# A nanobody against an HTH ArsR-type domain-containing protein

The surface that the nanobody covers on this bacterial HTH ArsR-type domain-containing protein combines helices bearing acidic side chains, strands bearing aromatic ones, and the loops beside them.

Target sequence: MELNEKLFKALANKTRLEILRWLKDPENEIHVPTCVPISEEIKDYGGVCVSDLVNQSGLAQSTVSSYLNLLVEADLLIAVRHGKWTFYRRNEVAIQKLGALIKEEL

Starting nanobody: QVQLVESGGGLVQPRGSLRLSCAASGFLSDFMFVSWYRQAPGKEREMVSTIRIEDGKTNYSDSVKGRFTISRDNAKNTVYLHMNSLKPEDTAVYYCNAKEQYSNPWGQGTQVTVSS

Modelled complex:
Amino acid sequence: MELNEKLFKALANKTRLEILRWLKDPENEIHVPTCVPISEEIKDYGGVCVSDLVNQSGLAQSTVSSYLNLLVEADLLIAVRHGKWTFYRRNEVAIQKLGALIKEEL
Amino acid sequence: QVQLVESGGGLVQPRGSLRLSCAASGFLSDFMFVSWYRQAPGKEREMVSTIRIEDGKTNYSDSVKGRFTISRDNAKNTVYLHMNSLKPEDTAVYYCNAKEQYSNPWGQGTQVTVSS
Repeated sequence: MELNEKLFKALANKTRLEILRWLKDPENEIHVPTCVPISEEIKDYGGVCVSDLVNQSGLAQSTVSSYLNLLVEADLLIAVRHGKWTFYRRNEVAIQKLGALIKEEL
Repeated sequence: QVQLVESGGGLVQPRGSLRLSCAASGFLSDFMFVSWYRQAPGKEREMVSTIRIEDGKTNYSDSVKGRFTISRDNAKNTVYLHMNSLKPEDTAVYYCNAKEQYSNPWGQGTQVTVSS
């Protein structure tokens, strides 16, 4: 991970910051009705489904997918595939490194 | 968007049985999960049962465990809720909900009334 324009552009959006915050404690932050409890989704798949984030944000599916891709490209999220479905969780190691880099280099 | 249509609701006596159907306009294999929810008058919508489509793993709320069974027929793209030992407190509108990659479609609901 490097401090670069791509990383800061990925963070420079209210909803992308909210996604990072929701995924820090998804069982308590995500309040949409789901077919299965968020805890079971994380246990079974290692992350939160795109559809839950679409519902939570109230944004279009294509916008949320684009935001998730930007966060993955910036190494802030991890995408986990299960068949044709993709689940997302925070890259906690990378986010901790980001904090250290900001302190040291800025 | 895939449509879900519930059917099979009706009026039933206590300790009676009903089978609800949730027919999808597309393939069940396109879903991760299908769930039944219910909403009684003046109450919040609550999860009743869910089934994971890829392997058939099921979950039930405590209020229906041992009385209700969720199942599926992939050839008919339909999920069922077999309701046994019905009680007046099971009276509600029952909704089908599915989870897919980008959306969580809902059916329009079917009324179940258990007369006392």

Numbering is sequential along each chain and follows no antibody scheme. All structures and outcomes are computational predictions, not measurements. Each round mutates the parent, the best binder so far, which is replaced only when a variant improves on it.

## The aromatic face and its polar border

Round 1 combines Arg52Leu and Glu54Ser in the binder's CDR2, where Arg52 forms a salt bridge with target Asp44 and Glu54 hydrogen-bonds to target His82. Introducing the pair decreases predicted affinity. The variant cannot be placed reliably, perhaps because the shorter, uncharged side chains give up both links.

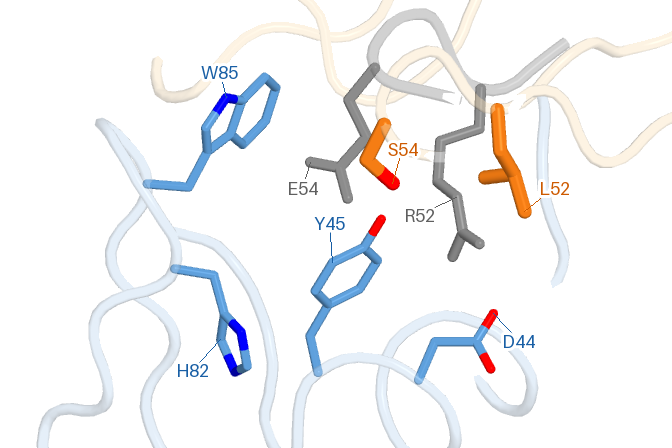
Arg52Leu and Glu54Ser, with old side chains gray and new ones orange, near target Asp44, Tyr45 and His82 in blue. Throughout, dashed lines are the polar contacts of just the one model drawn; the discussion ignores those that don't recur across predictions.

Round 2 makes Glu54Val, at the same His82 contact, and Glu100Gln, at a CDR3 residue whose backbone bonds to target Ser51. The change is predicted to be roughly neutral for binding. Val54 only grazes target Tyr45, while Gln100 keeps the backbone bond. The His82 bond thus seems dispensable here, which points toward Arg52 as the costlier loss in round 1.

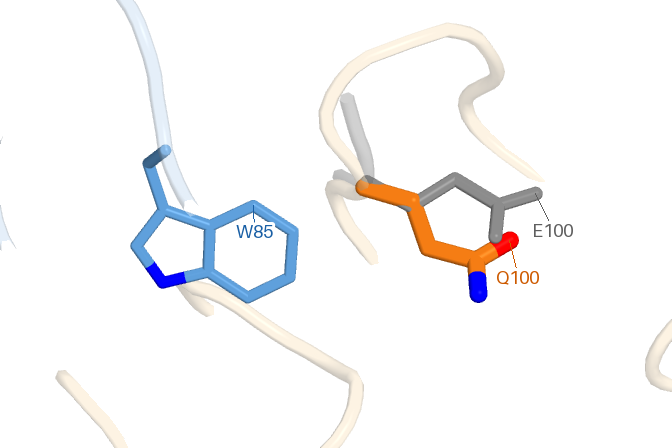
Glu100Gln, shown with target Trp85.

Round 3 pairs Met32Pro with Glu100Leu. In CDR1, Met32 rests against target Cys49, Trp85 and Phe87, while Glu100 has its backbone bond. Predicted affinity falls. No dependable binding mode emerges; proline may distort the loop by restricting its backbone.

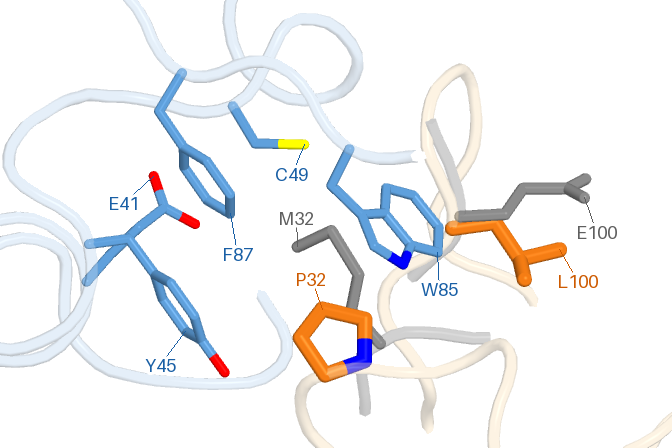
Met32Pro and Glu100Leu, with target Cys49, Trp85 and Phe87.

Round 4 alters the same contacts through Met32Ile and Glu100Leu. This yields a tighter predicted binder, which becomes the parent. Ile32 lies against target Tyr45, Trp85 and Phe87, Leu100 keeps the backbone bond, and binder Glu54 gains a hydrogen bond to Tyr45. A branched hydrophobic residue plausibly suits these rings, although either mutation could supply the gain. Since Leu100 is common to both rounds, proline is the likely liability in round 3.

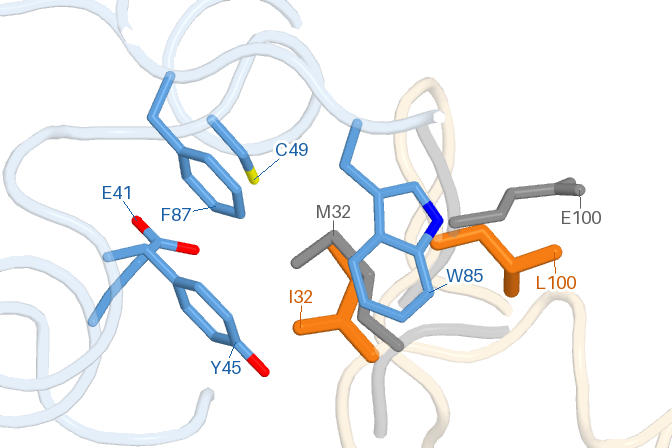
Met32Ile and Glu100Leu, with target Tyr45, Trp85 and Phe87.

Round 5 applies Ile32Met at that aromatic cluster and Glu54Gln at the bonds to target Tyr45 and His82. What they produce is weaker modelled binding. Met32 misses Tyr45, Gln54 makes neither hydrogen bond, and binder Gln101 loses its packing against target Thr86. Looser contact around Tyr45 may be responsible.

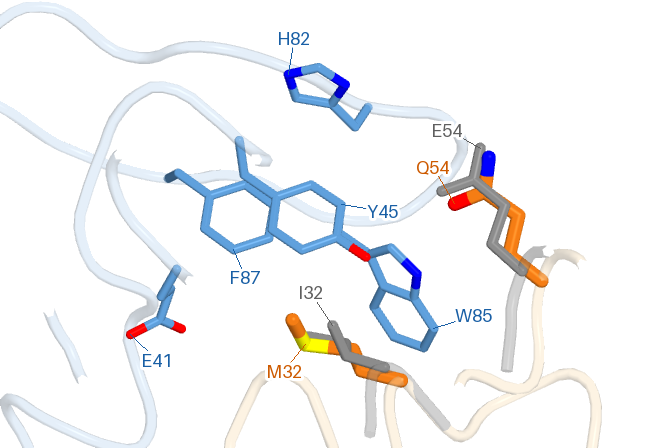
Ile32Met and Glu54Gln, with target Tyr45, His82 and Trp85.

## CDR3 and the helical surface

Round 6 introduces Lys99Arg and Gln101Asn. Lys99 bridges target Glu41 and Asp52 and touches Cys49; Gln101 lies against target Trp85 and bonds to the backbones of Ser51 and Thr86. Compared with the parent, the variant is expected to bind far more weakly. Its placement is uncertain, but asparagine may be too short to reach Thr86, and arginine may fit poorly between the acids.

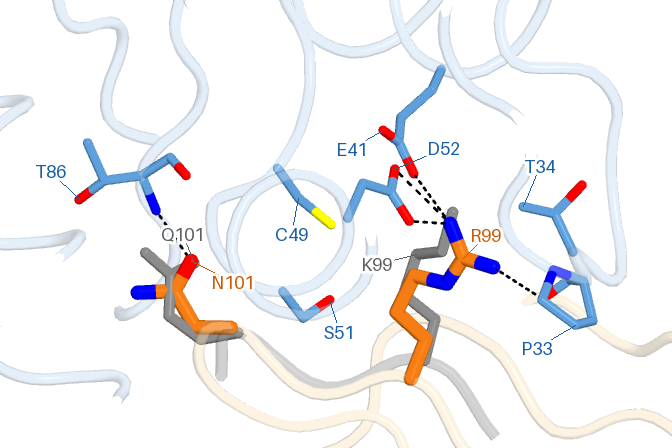
Lys99Arg and Gln101Asn, with target Glu41, Asp52 and Thr86.

Round 7 makes Leu100Thr, at the backbone bond to target Ser51, and Tyr102Phe, at a ring contacting target Val50 and Gln61. Introducing them lowers computed affinity. Both positions keep their partners, although binder Glu54 stops packing against target His82. The contacts do not clearly explain the decline.

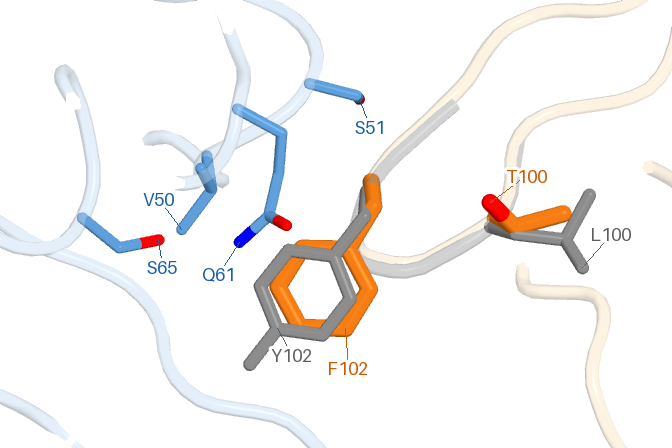
Leu100Thr and Tyr102Phe, with target Val50, Ser51 and Gln61.

Round 8 combines Ile32Met, at the aromatic cluster, with Lys99Arg, between the two acids. The change is predicted to destabilize binding. Arg99 retains both salt bridges and touches target Thr34, but Met32 again misses Tyr45, and binder Glu54 loses its His82 packing. Both returns to methionine fare worse, which suggests a preference for isoleucine without isolating it.

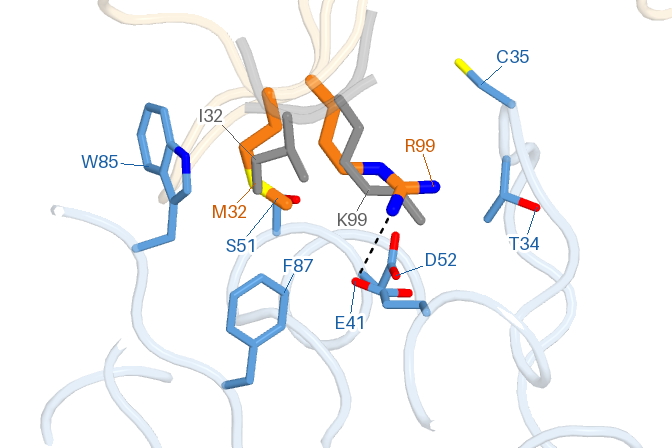
Ile32Met and Lys99Arg, with target Glu41, Asp52, Trp85 and Phe87.

Round 9 introduces Ser103Tyr and Asn104Thr. Ser103 only brushes target Ser51, whereas Asn104 hydrogen-bonds to Ser51 and Asn55. Predicted affinity rises, and both mutations are carried forward. Tyr103 remains peripheral, Thr104 keeps only the Asn55 bond, and binder Lys57 gains a salt bridge to target Glu40. Local contacts do not explain the gain, so a shift in the binder's seating may contribute.

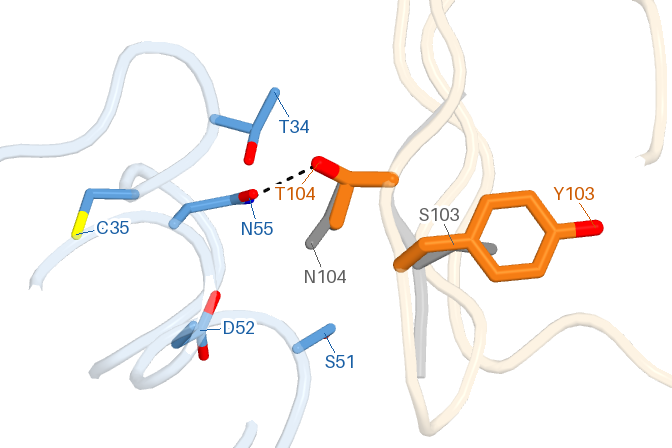
Ser103Tyr and Asn104Thr, with target Ser51 and Asn55.

Round 10 pairs Ser29Asp, at a backbone bond to target Lys84, with Tyr102Phe, against target Val50 and Gln61. This yields a looser predicted binder. Those contacts persist, and binder Asn59 even adds a hydrogen bond to target Glu40. A second decline with Phe102 suggests that the tyrosine hydroxyl matters, though no contact shows why and neither round tests it alone.

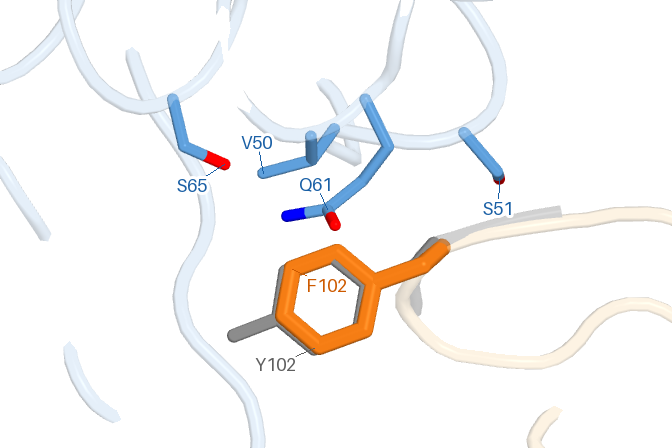
Tyr102Phe, with target Val50, Gln61 and Ser65.

Round 11 removes the same ring through Tyr102Asp alone. The result is weaker computed binding. Asp102 touches target Gln61 but loses Val50, while binder Lys99 gains packing against target Cys49. A small charged group is probably a poor cover for the nonpolar valine.

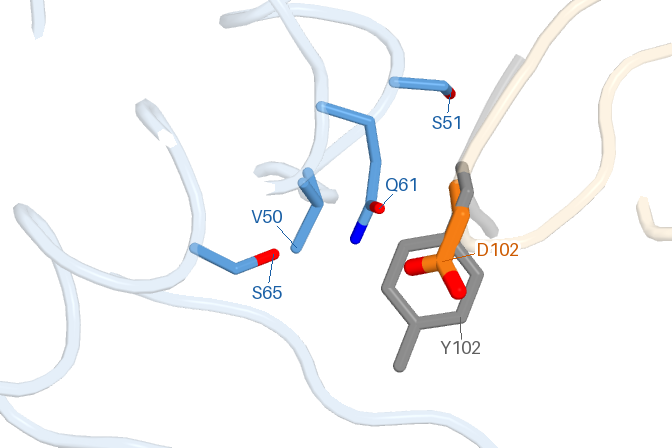
Tyr102Asp, with target Val50 and Gln61.

Round 12 makes Lys99Asn and Tyr102Ile, replacing the lysine between target Glu41 and Asp52 and the ring over Val50. The variant is expected to bind far more weakly than the parent. No convincing complex is found. Neutral asparagine cannot form the salt bridges, which may compound the loss of the ring.

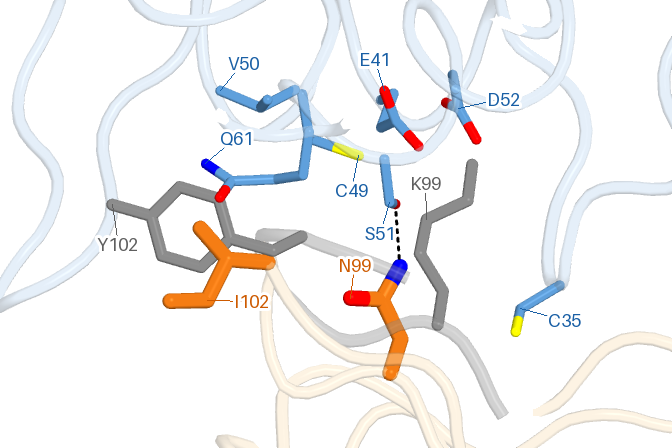
Lys99Asn and Tyr102Ile, with target Glu41, Val50, Asp52 and Gln61.

Round 13 combines Asn97Asp, at a glancing contact with target Thr34, and Lys99His, at the double salt bridge. Introducing them sharply decreases predicted affinity. The binding geometry is again unresolved. Histidine is mostly uncharged at neutral pH, and the target's acids would probably repel the added aspartate.

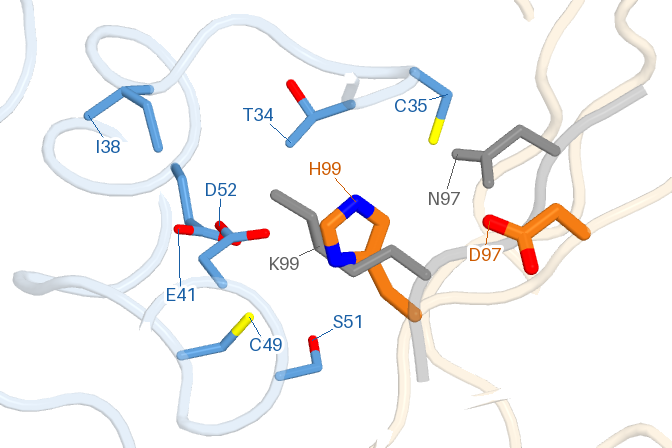
Asn97Asp and Lys99His, with target Thr34, Glu41 and Asp52.

## The Glu41 helix and its preceding loop

Round 14 makes the single mutation Phe33Arg in CDR1, where the phenylalanine rests against target Tyr45. The change is predicted to stabilize binding greatly, and the variant becomes the parent. Arg33 lies along target Pro37 and forms a salt bridge with Glu41. In the binder's framework, Tyr37 and Met47 gain contact with target Pro33, and Met47 also with Cys35, although binder Ile32 loses Tyr45. Arginine likely complements the acidic helix and helps the framework settle against the loop.

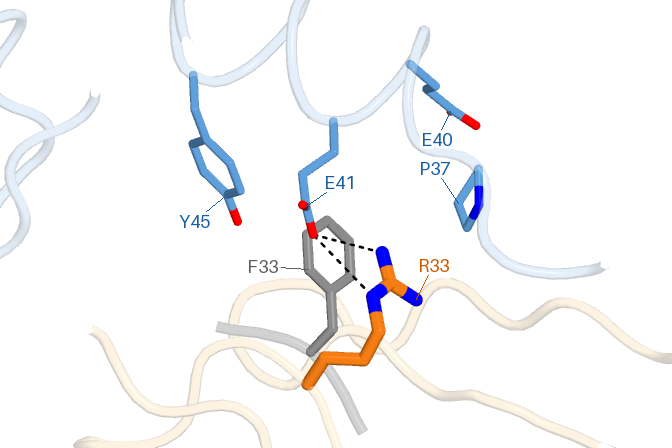
Phe33Arg, with target Pro37, Glu41 and Tyr45.

Round 15 introduces Arg52His and Tyr102Gln. Arg52 pairs with target Asp44 and leans on Tyr45, while Tyr102 covers target Val50 and Gln61. The predicted loss of affinity is large. The variant has no trustworthy pose, but giving up both a positive charge and a packing ring is a plausible cause.

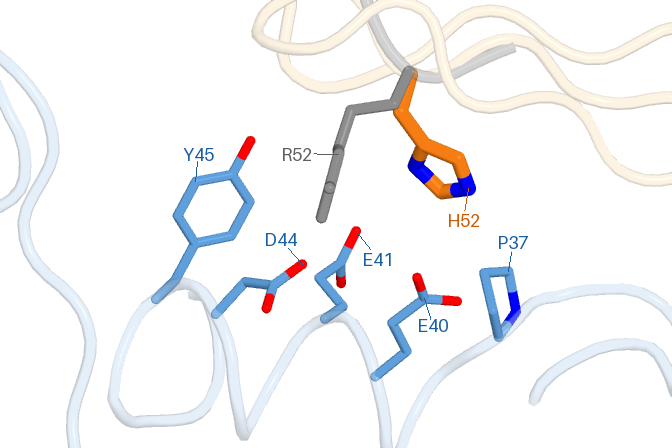
Arg52His, with the variant laid onto the parent's pose, near target Asp44 and Tyr45.

Round 16 replaces the same arginine through Arg52Tyr and adds Asn59Phe, at a contact with target Pro37. This yields a far looser predicted binder. Tyr52 touches target Val36, Glu41 and Tyr45 and hydrogen-bonds to Glu41, while Phe59 meets Val36. Binder Ile32 regains Tyr45, and binder Tyr37 bonds to the backbone of target Pro33. However, the Asp44 bridge disappears, binder Arg33 loses both its partners, and binder Met47 leaves Pro33. The new contacts apparently cannot repay two lost salt bridges.

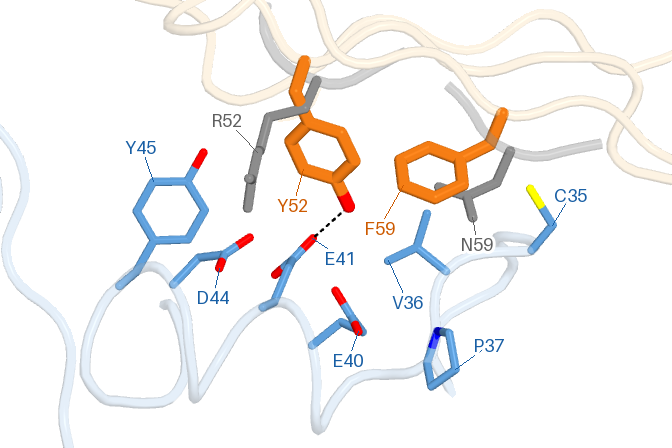
Arg52Tyr and Asn59Phe, with target Val36, Glu41, Asp44 and Tyr45.

## The interface as a whole

The best design comes from round 14 and carries Met32Ile, Phe33Arg, Glu100Leu, Ser103Tyr and Asn104Thr. Its interface is modelled with confidence, and it is predicted to bind far better than the starting nanobody.

Final sequence: QVQLVESGGGLVQPRGSLRLSCAASGFLSDFIRVSWYRQAPGKEREMVSTIRIEDGKTNYSDSVKGRFTISRDNAKNTVYLHMNSLKPEDTAVYYCNAKLQYYTPWGQGTQVTVSS

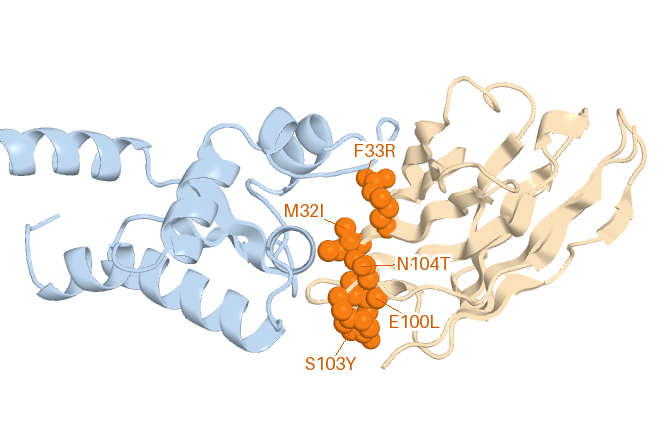
The final complex, with the target pale blue, the binder pale orange and side chains that differ from the start as orange spheres.

The predictions favor positive charge facing the target's acids: binder Arg33 at Glu41, Arg52 at Asp44, Lys57 at Glu40, and Lys99 between Glu41 and Asp52. Of these, only Arg33 is tested alone. Around the charges, they favor binder Ile32 and Gln101 against target Trp85, and binder Tyr102 over target Val50 and Gln61. Binder position 100 bonds through its backbone and appears more permissive, while Tyr103 and Thr104 are supported only as a pair.

The predictions disfavor aspartate at binder position 102. On the evidence of paired mutations, they also disfavor other replacements of that tyrosine, proline at 32, a shorter side chain at 101 and, above all, removal of the positive charge at 52 or 99.